# Side-chain replacements in a nanobody against an Hpt domain-containing protein

The target was an Hpt domain-containing protein from a Bacteroidota bacterium.

Target sequence: MSLPRKSRKGYYDLKYVLQVAGTDEGFVLEMVKYFVQNTPVVLQRLKKYCREENWNDLAAEAHKFAPGLSFLGITVLEEKIRRVEDCATEGARHESLPRLVEEIDKTGNEVVNVLKQDFSLE

Starting nanobody, numbered sequentially like the target: QVQLVESGGGLVQPGGRLRLSCAASGFLSDYALMQWYRQSPGTERELVAAIVLFMDRIDYGDSVKGRFTISRDNAKTTVYLEMNSLKPEDTATYYCSAFLRRETYWGRGTQVTVSS

Modelled complex:
Amino acid sequence: MSLPRKSRKGYYDLKYVLQVAGTDEGFVLEMVKYFVQNTPVVLQRLKKYCREENWNDLAAEAHKFAPGLSFLGITVLEEKIRRVEDCATEGARHESLPRLVEEIDKTGNEVVNVLKQDFSLE
Amino acid sequence: QVQLVESGGGLVQPGGRLRLSCAASGFLSDYALMQWYRQSPGTERELVAAIVLFMDRIDYGDSVKGRFTISRDNAKTTVYLEMNSLKPEDTATYYCSAFLRRETYWGRGTQVTVSS
Repeated sequence: MSLPRKSRKGYYDLKYVLQVAGTDEGFVLEMVKYFVQNTPVVLQRLKKYCREENWNDLAAEAHKFAPGLSFLGITVLEEKIRRVEDCATEGARHESLPRLVEEIDKTGNEVVNVLKQDFSLE
Repeated sequence: QVQLVESGGGLVQPGGRLRLSCAASGFLSDYALMQWYRQSPGTERELVAAIVLFMDRIDYGDSVKGRFTISRDNAKTTVYLEMNSLKPEDTATYYCSAFLRRETYWGRGTQVTVSS
């Protein structure tokens, strides 16, 4: 049975990872499992750093999260996370940050759920 | 603009060692993936080693497992390929490849020749 390649809502698109030579279904599955397992922790950290006004750690967490989003084609999060990084790097209180982080948390959980369903993960 | 520069190739006897370097522009944390490929004349490009940077996963091609090691130095924005127990079959042009923002980039390659 072949793996899903793309979600309907832009929640993932595997064409980018599948363009890499040497990839197979096992490689893709390992990356999806990692993302599903790691993302809830990332989302909790983003919310924590935002509440604490810890702009340095917020920017660093957003920065680390972005490359995986690009690779898995998770476009619904990619722009938002890069905006969070930009705002946090500026170091000033930015009125949009709590809303952006809330949006990322909601959408991130939705993406995790879609991946779990589509890839038959727990 | 992404630029990848390979170095460290050369002529070596069977059983020898070489270390290849791939100097990448920017920070390694910007990349999702860094890879080494190789190609001999008349063959298709073969994956040698990969490091998936956002999850610290490392993979090797079957023919090099146990002999080659991929690693990185974030401070120098460099990825390495340590090649041990080299065989004539390892003779090829070795290319560094990187994935950034949904595109794949390639270096020019460095030649490795293993002959007695």

All complexes were modelled, and the binding outcomes drawn from them are predictions, not measurements.

1. R102L, in CDR3, scored far below the starting design. Leucine preserved the arginine's contacts with target Tyr16 and Ser70 but could not form its salt bridge to Glu78. Binder Ser29 also lost a hydrogen bond to target His63, so either polar interaction may have mattered. The starting design remained the parent.

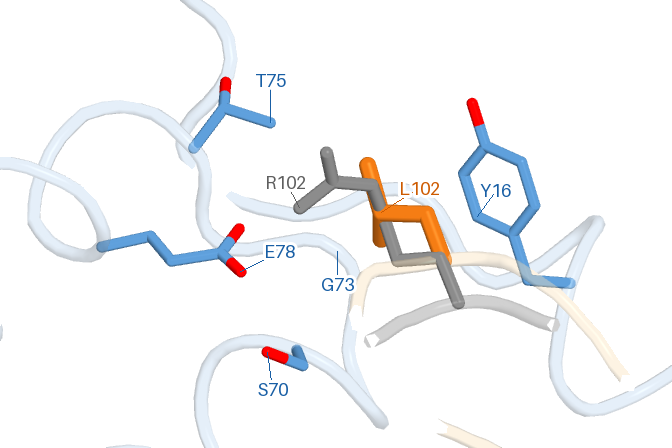
R102L near target Tyr16, Ser70 and Glu78, with the old side chain gray, the new one orange and target residues blue. Here and below, any dashes link polar atoms that lie close in one sampled model; the discussion ignores those that don't recur across predictions.

2. Y31E, in CDR1, left predicted binding essentially unchanged and was not retained. Tyrosine had only grazed target Pro67, whereas glutamate rested against His63. This gain may have been offset nearby, where binder Ser29 lost its hydrogen bond to target His63 and binder Ala32 left target Pro67 and Phe71.

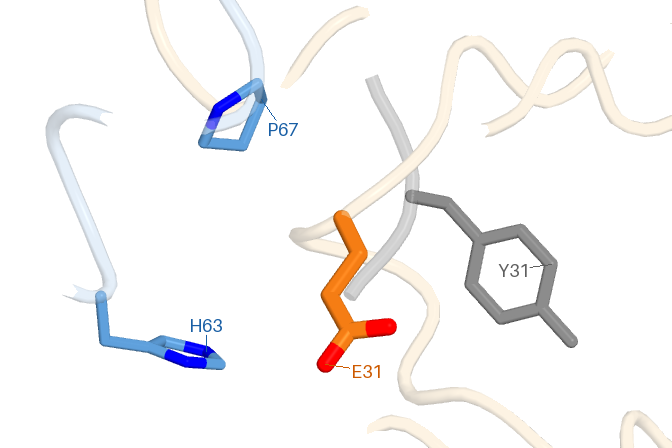
Y31E beside target His63 and Pro67.

3. D59W, in CDR2, was predicted to improve binding. Like aspartate, tryptophan lay against target Phe27, but it also hydrogen-bonded to Asp24, while binder Leu47 and Val52 reached target Val20 and Met31, respectively. An indole ring probably suited this aromatic and acidic patch better than a negative charge did. The variant became the parent.

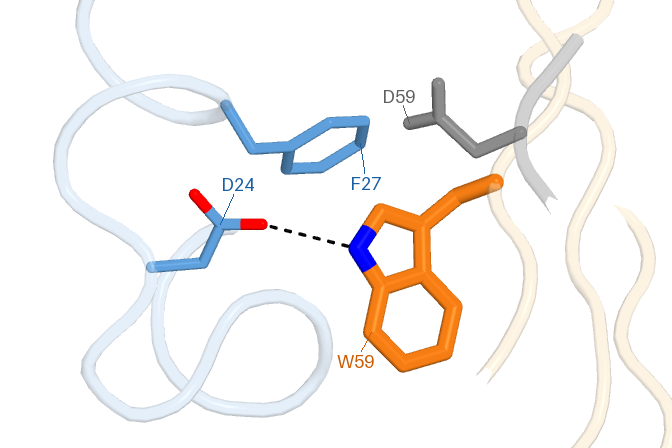
D59W with target Asp24 and Phe27.

4. L33I/R102G was far inferior to the parent by the score. In CDR1, isoleucine kept leucine's contact with target Phe71 but lost Val20. In CDR3, glycine gave up the salt bridge to target Glu78 and scarcely reached Tyr16 or Ser70. Both replacements removed contacts, and their shares of the penalty could not be separated.

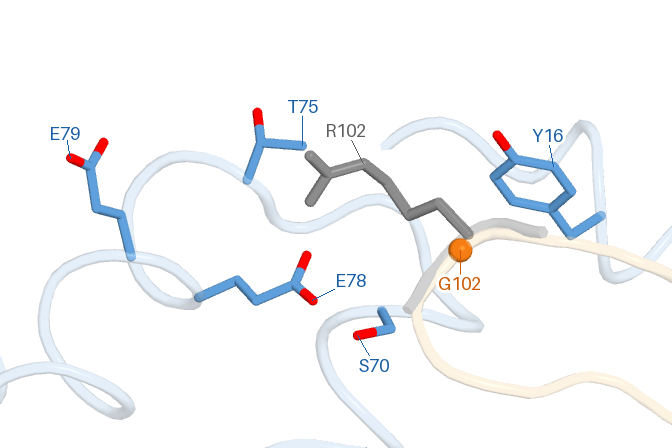
R102G near target Tyr16, Ser70 and Glu78.

5. A32P/F54Y was predicted to impair binding. Proline in CDR1 met target Pro67 and Phe71, as alanine had. Tyrosine in CDR2 stayed against target Tyr34, Gly68 and Phe71, but lost Met31 and the hydrogen bond from the binder backbone to Tyr34. The added hydroxyl may have fitted this largely nonpolar site poorly, although proline's backbone constraint could also have contributed.

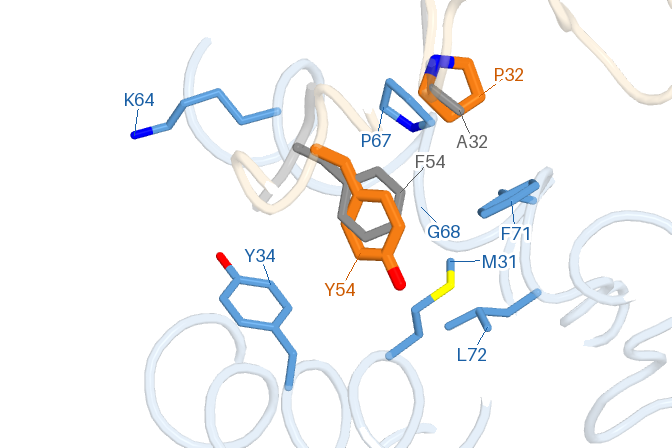
A32P/F54Y among target Met31, Tyr34, Pro67, Gly68 and Phe71.

6. R57F, in CDR2, scored below the parent. Phenylalanine touched target Phe27 and Glu30, but arginine's salt bridge to Glu30 was gone, and binder Phe54 disengaged from target Tyr34. A new aromatic contact apparently did not repay these losses.

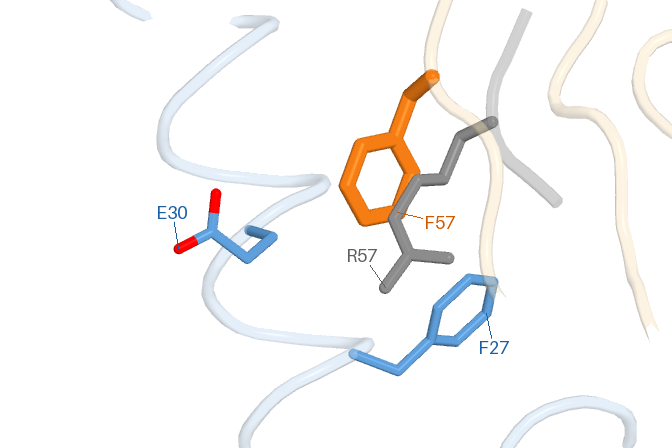
R57F next to target Phe27 and Glu30.

7. L33F was inferior by the score. The ring kept leucine's contacts with target Val20 and Phe71 and added Phe27, but binder Leu47, in the framework, lost touch with target Val20. The bulkier side chain may have disturbed neighbouring packing despite its suitably hydrophobic character.

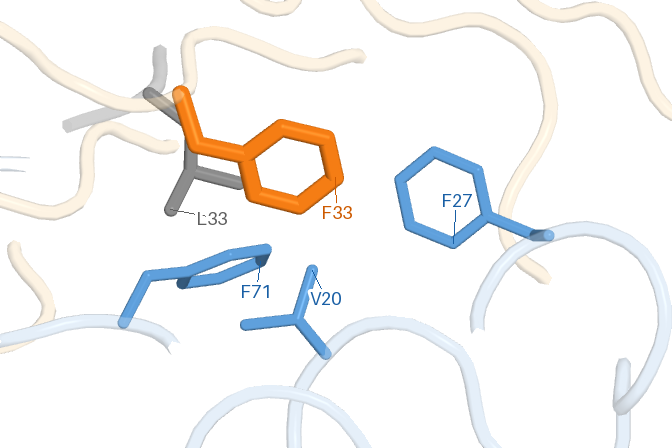
L33F among target Val20, Phe27 and Phe71.

8. Y31V scored about level with the parent and was not kept. Valine, like tyrosine, only brushed target Pro67, suggesting that position 31 contributed little at this stage. Next to it, binder Asp30 exchanged a hydrogen bond to target His63 for a salt bridge to Arg82.

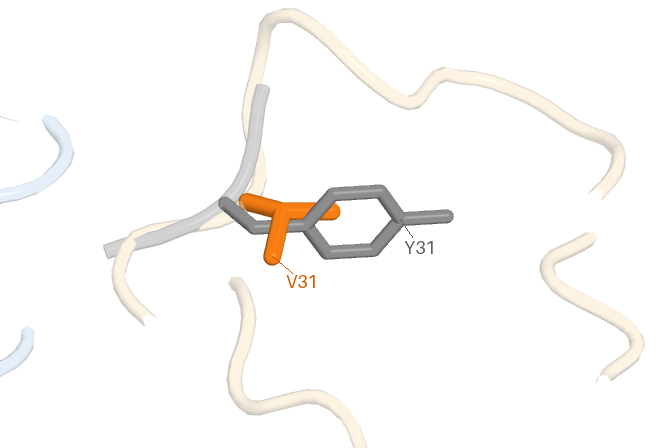
Y31V, with no target residue near enough to be drawn.

9. F54Y/F99W was predicted to weaken binding. Tyr54 held target Tyr34 and Gly68 but lost Met31, Phe71 and the backbone hydrogen bond to Tyr34. In CDR3, Trp99 kept target Ser70 and Phe71 while trading Tyr16 for Val20. Both variants containing F54Y had now scored lower, but neither tested it alone.

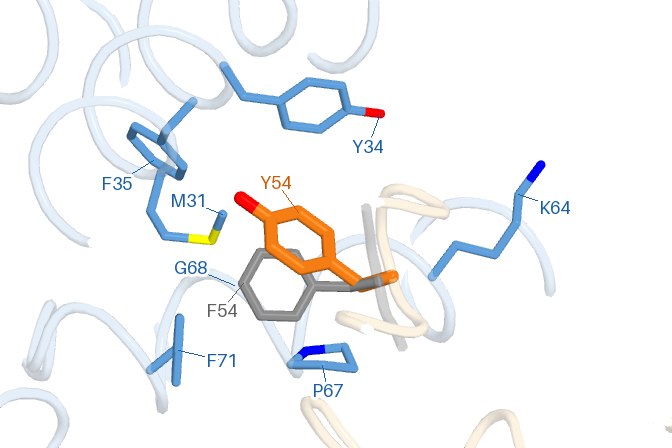
F54Y near target Met31, Tyr34, Gly68 and Phe71.

10. D30F, in CDR1, scored below the parent. Aspartate had hydrogen-bonded to target His63, which phenylalanine hardly reached. Binder Ala32 also left target Pro67 and Phe71, and new contacts from binder Tyr31 and Tyr37 evidently did not compensate. A large nonpolar ring seemed ill suited to this polar edge of the site.

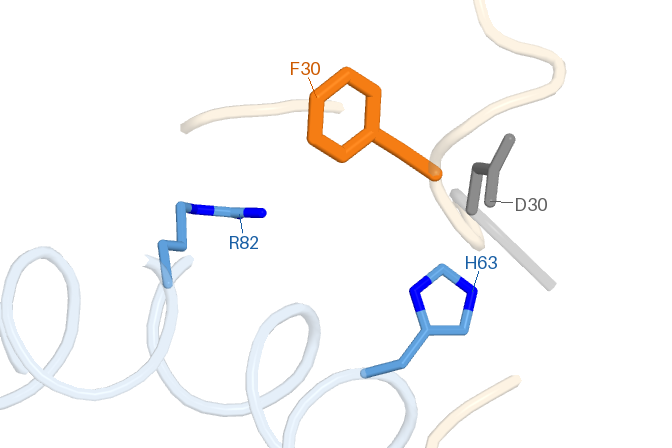
D30F near target His63 and Arg82.

11. M55W, in CDR2, was superior by the score and became the parent. Methionine had touched target Met31 and Tyr34; tryptophan kept both and extended to Phe35, Gly68 and Leu72, probably filling a hydrophobic pocket more completely. The nanobody also shifted on the target. Its Tyr31 took over the hydrogen bond to target His63 from binder Asp30 and settled against target Pro67, while binder Ala32 withdrew.

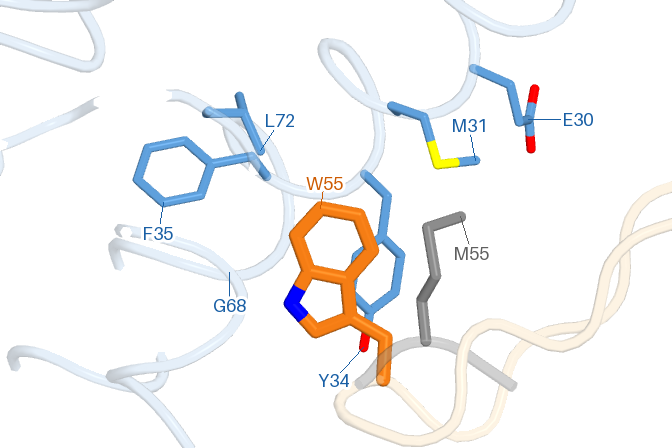
M55W among target Met31, Tyr34, Phe35, Gly68 and Leu72.

12. A50I, in CDR2, was predicted to impair binding. Isoleucine made a firm contact with target Phe27, which alanine had only skimmed, but binder Leu47 lost target Val20. As with L33F, added bulk near target Phe27 may have crowded a region that already fitted well.

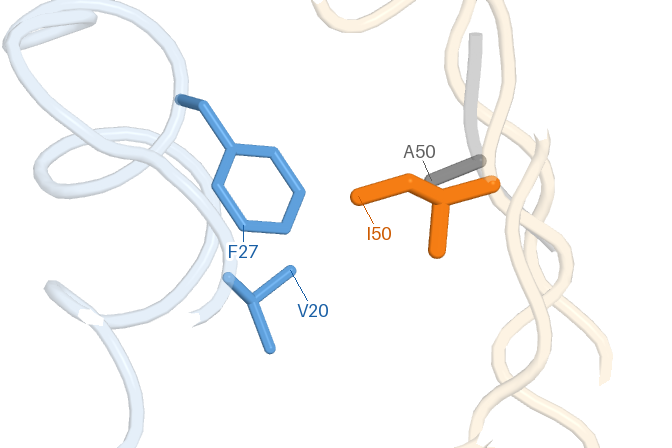
A50I beside target Val20 and Phe27.

13. F99H scored far below the parent. Histidine kept target Phe71 but traded Tyr16 for Val20. Meanwhile binder Tyr37 and Leu47 lost target Val20, and binder Trp55 lost target Leu72. The smaller, more polar ring was probably a poor match for this hydrophobic surface, with effects that spread across the interface.

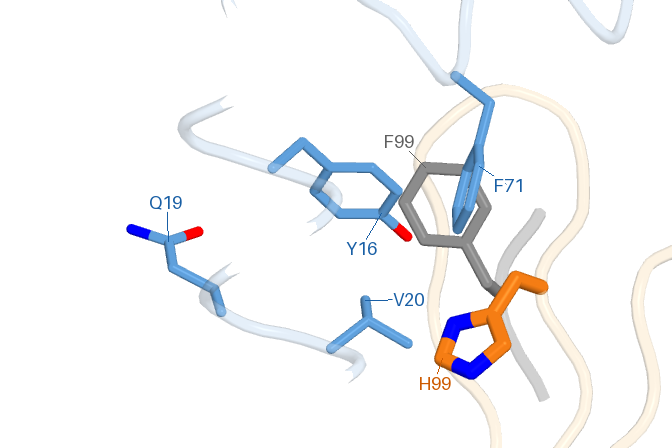
F99H among target Tyr16, Val20 and Phe71.

14. W55Q was predicted to impair binding severely. Glutamine retained only target Tyr34, giving up Met31, Phe35, Gly68 and Leu72, and binder Tyr31 came away from target His63 and Pro67. Together with M55W, this suggested that the pocket rewarded a large hydrophobic side chain.

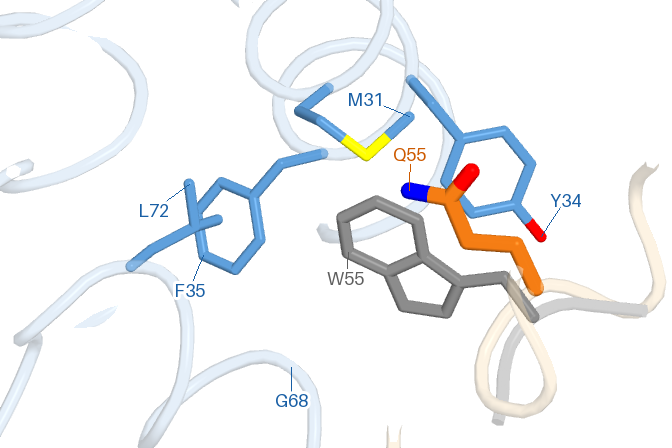
W55Q with target Met31, Tyr34, Phe35, Gly68 and Leu72.

15. D30N/Y31E scored above the parent and replaced it. Neither aspartate nor asparagine at position 30 made a persistent target contact. Glu31 preserved tyrosine's hydrogen bond to target His63 and its contact with Pro67, so the contacts did not explain the gain. Y31E alone had been neutral in an earlier parent, and neither replacement could be credited separately here.

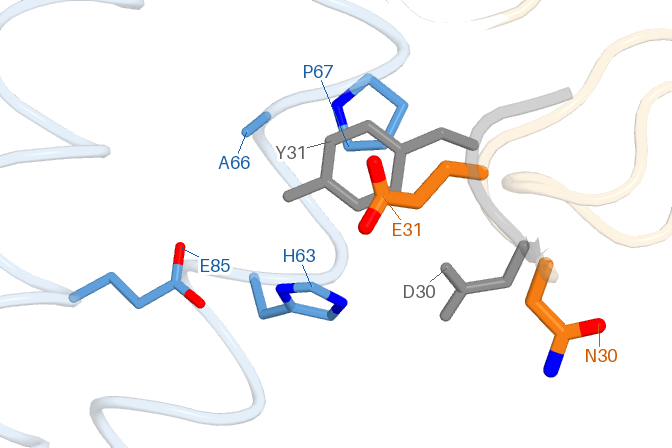
D30N/Y31E near target His63 and Pro67.

16. F54G was far inferior by the score. Phenylalanine had covered target Pro67, Gly68 and Phe71, whereas glycine merely approached Lys64. Binder Glu31 lost target His63 and Pro67, and binder Trp55 lost target Leu72. The ring thus appeared both to bury nonpolar surface and to hold other binder residues in place.

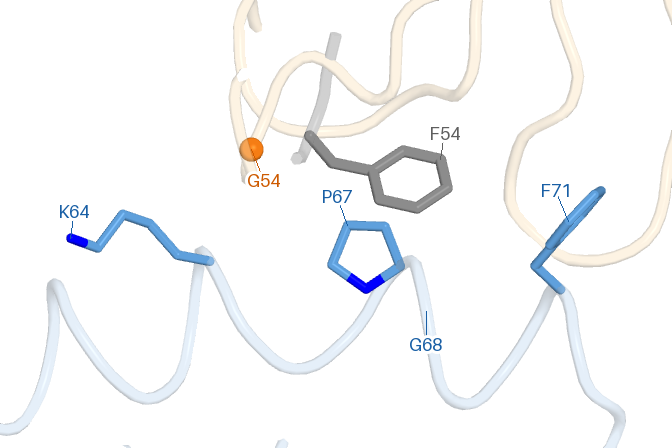
F54G near target Lys64, Pro67, Gly68 and Phe71.

17. R102L, made in the current parent, had little effect on predicted binding and was not adopted. Leucine again forfeited the salt bridge to target Glu78, while keeping Tyr16 and adding Ser70. The same replacement had been very costly in variant 1, so the value of this charge pair apparently depended on the rest of the interface, which now included Trp55 and Trp59.

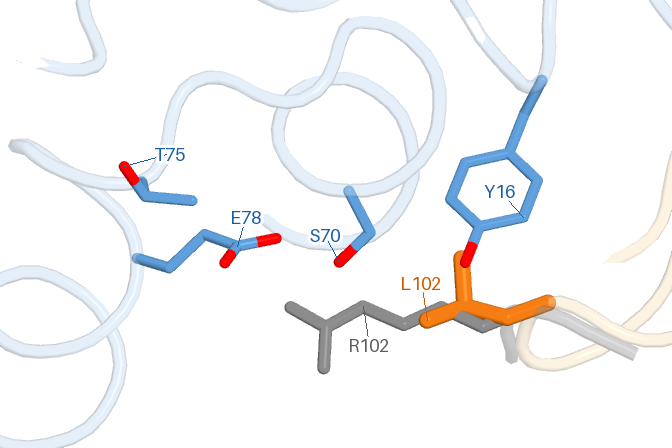
R102L beside target Tyr16, Ser70 and Glu78.

18. W59Y scored about the same as the parent, which was kept. Tyrosine preserved tryptophan's contacts with target Asp24, Phe27 and Glu30, reached Gly26, and hydrogen-bonded to Asp24 and the Phe27 backbone. These additions brought no clear advantage, suggesting that either aromatic side chain covered the patch adequately.

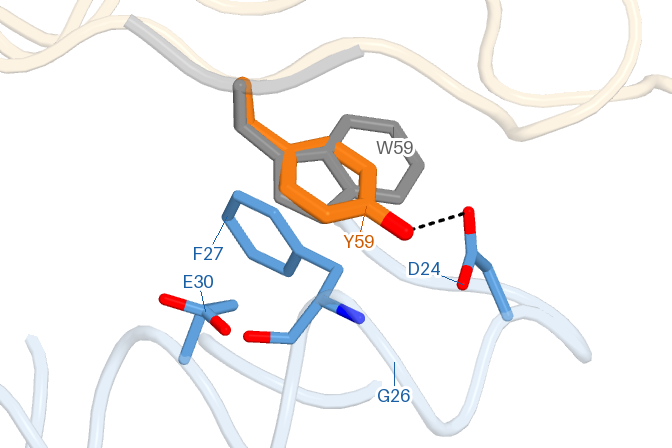
W59Y with target Asp24, Gly26, Phe27 and Glu30.

The best design was variant 15, carrying D30N/Y31E/M55W/D59W. It scored far above the starting nanobody, and its interface was predicted with confidence.

Final sequence: QVQLVESGGGLVQPGGRLRLSCAASGFLSNEALMQWYRQSPGTERELVAAIVLFWDRIWYGDSVKGRFTISRDNAKTTVYLEMNSLKPEDTATYYCSAFLRRETYWGRGTQVTVSS

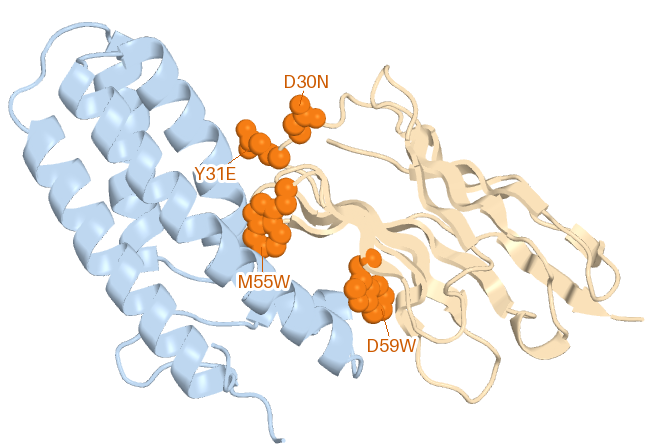
The final complex, with the target pale blue, the binder pale orange and the side chains that differ from the start as orange spheres.

Against this target, the predictions favored aromatic side chains over a largely hydrophobic helical surface. Binder position 55 did best with tryptophan, reaching target Met31, Tyr34, Phe35, Gly68 and Leu72. Phenylalanine was preferred at binder position 54, over target Pro67, Gly68 and Phe71, and at 99, against target Tyr16 and Phe71. Tryptophan or tyrosine served at binder position 59, beside target Asp24 and Phe27. Binder Leu33, Tyr37 and Leu47 gathered around target Val20.

At the margins, the predictions favored polar residues, though less consistently. Binder Glu31, introduced with Asn30, hydrogen-bonded to target His63. Binder Arg102 paired with target Glu78 but became replaceable by leucine. Arginine outscored phenylalanine at binder position 57, although in the final model it lay against target Tyr34 without its earlier salt bridge.

The changes to avoid, by these predictions, were smaller or more polar side chains at binder positions 54, 55 and 99, extra bulk at 33 and 50, and phenylalanine at 30. An added contact was no guarantee of a better score, particularly when neighbouring contacts were lost.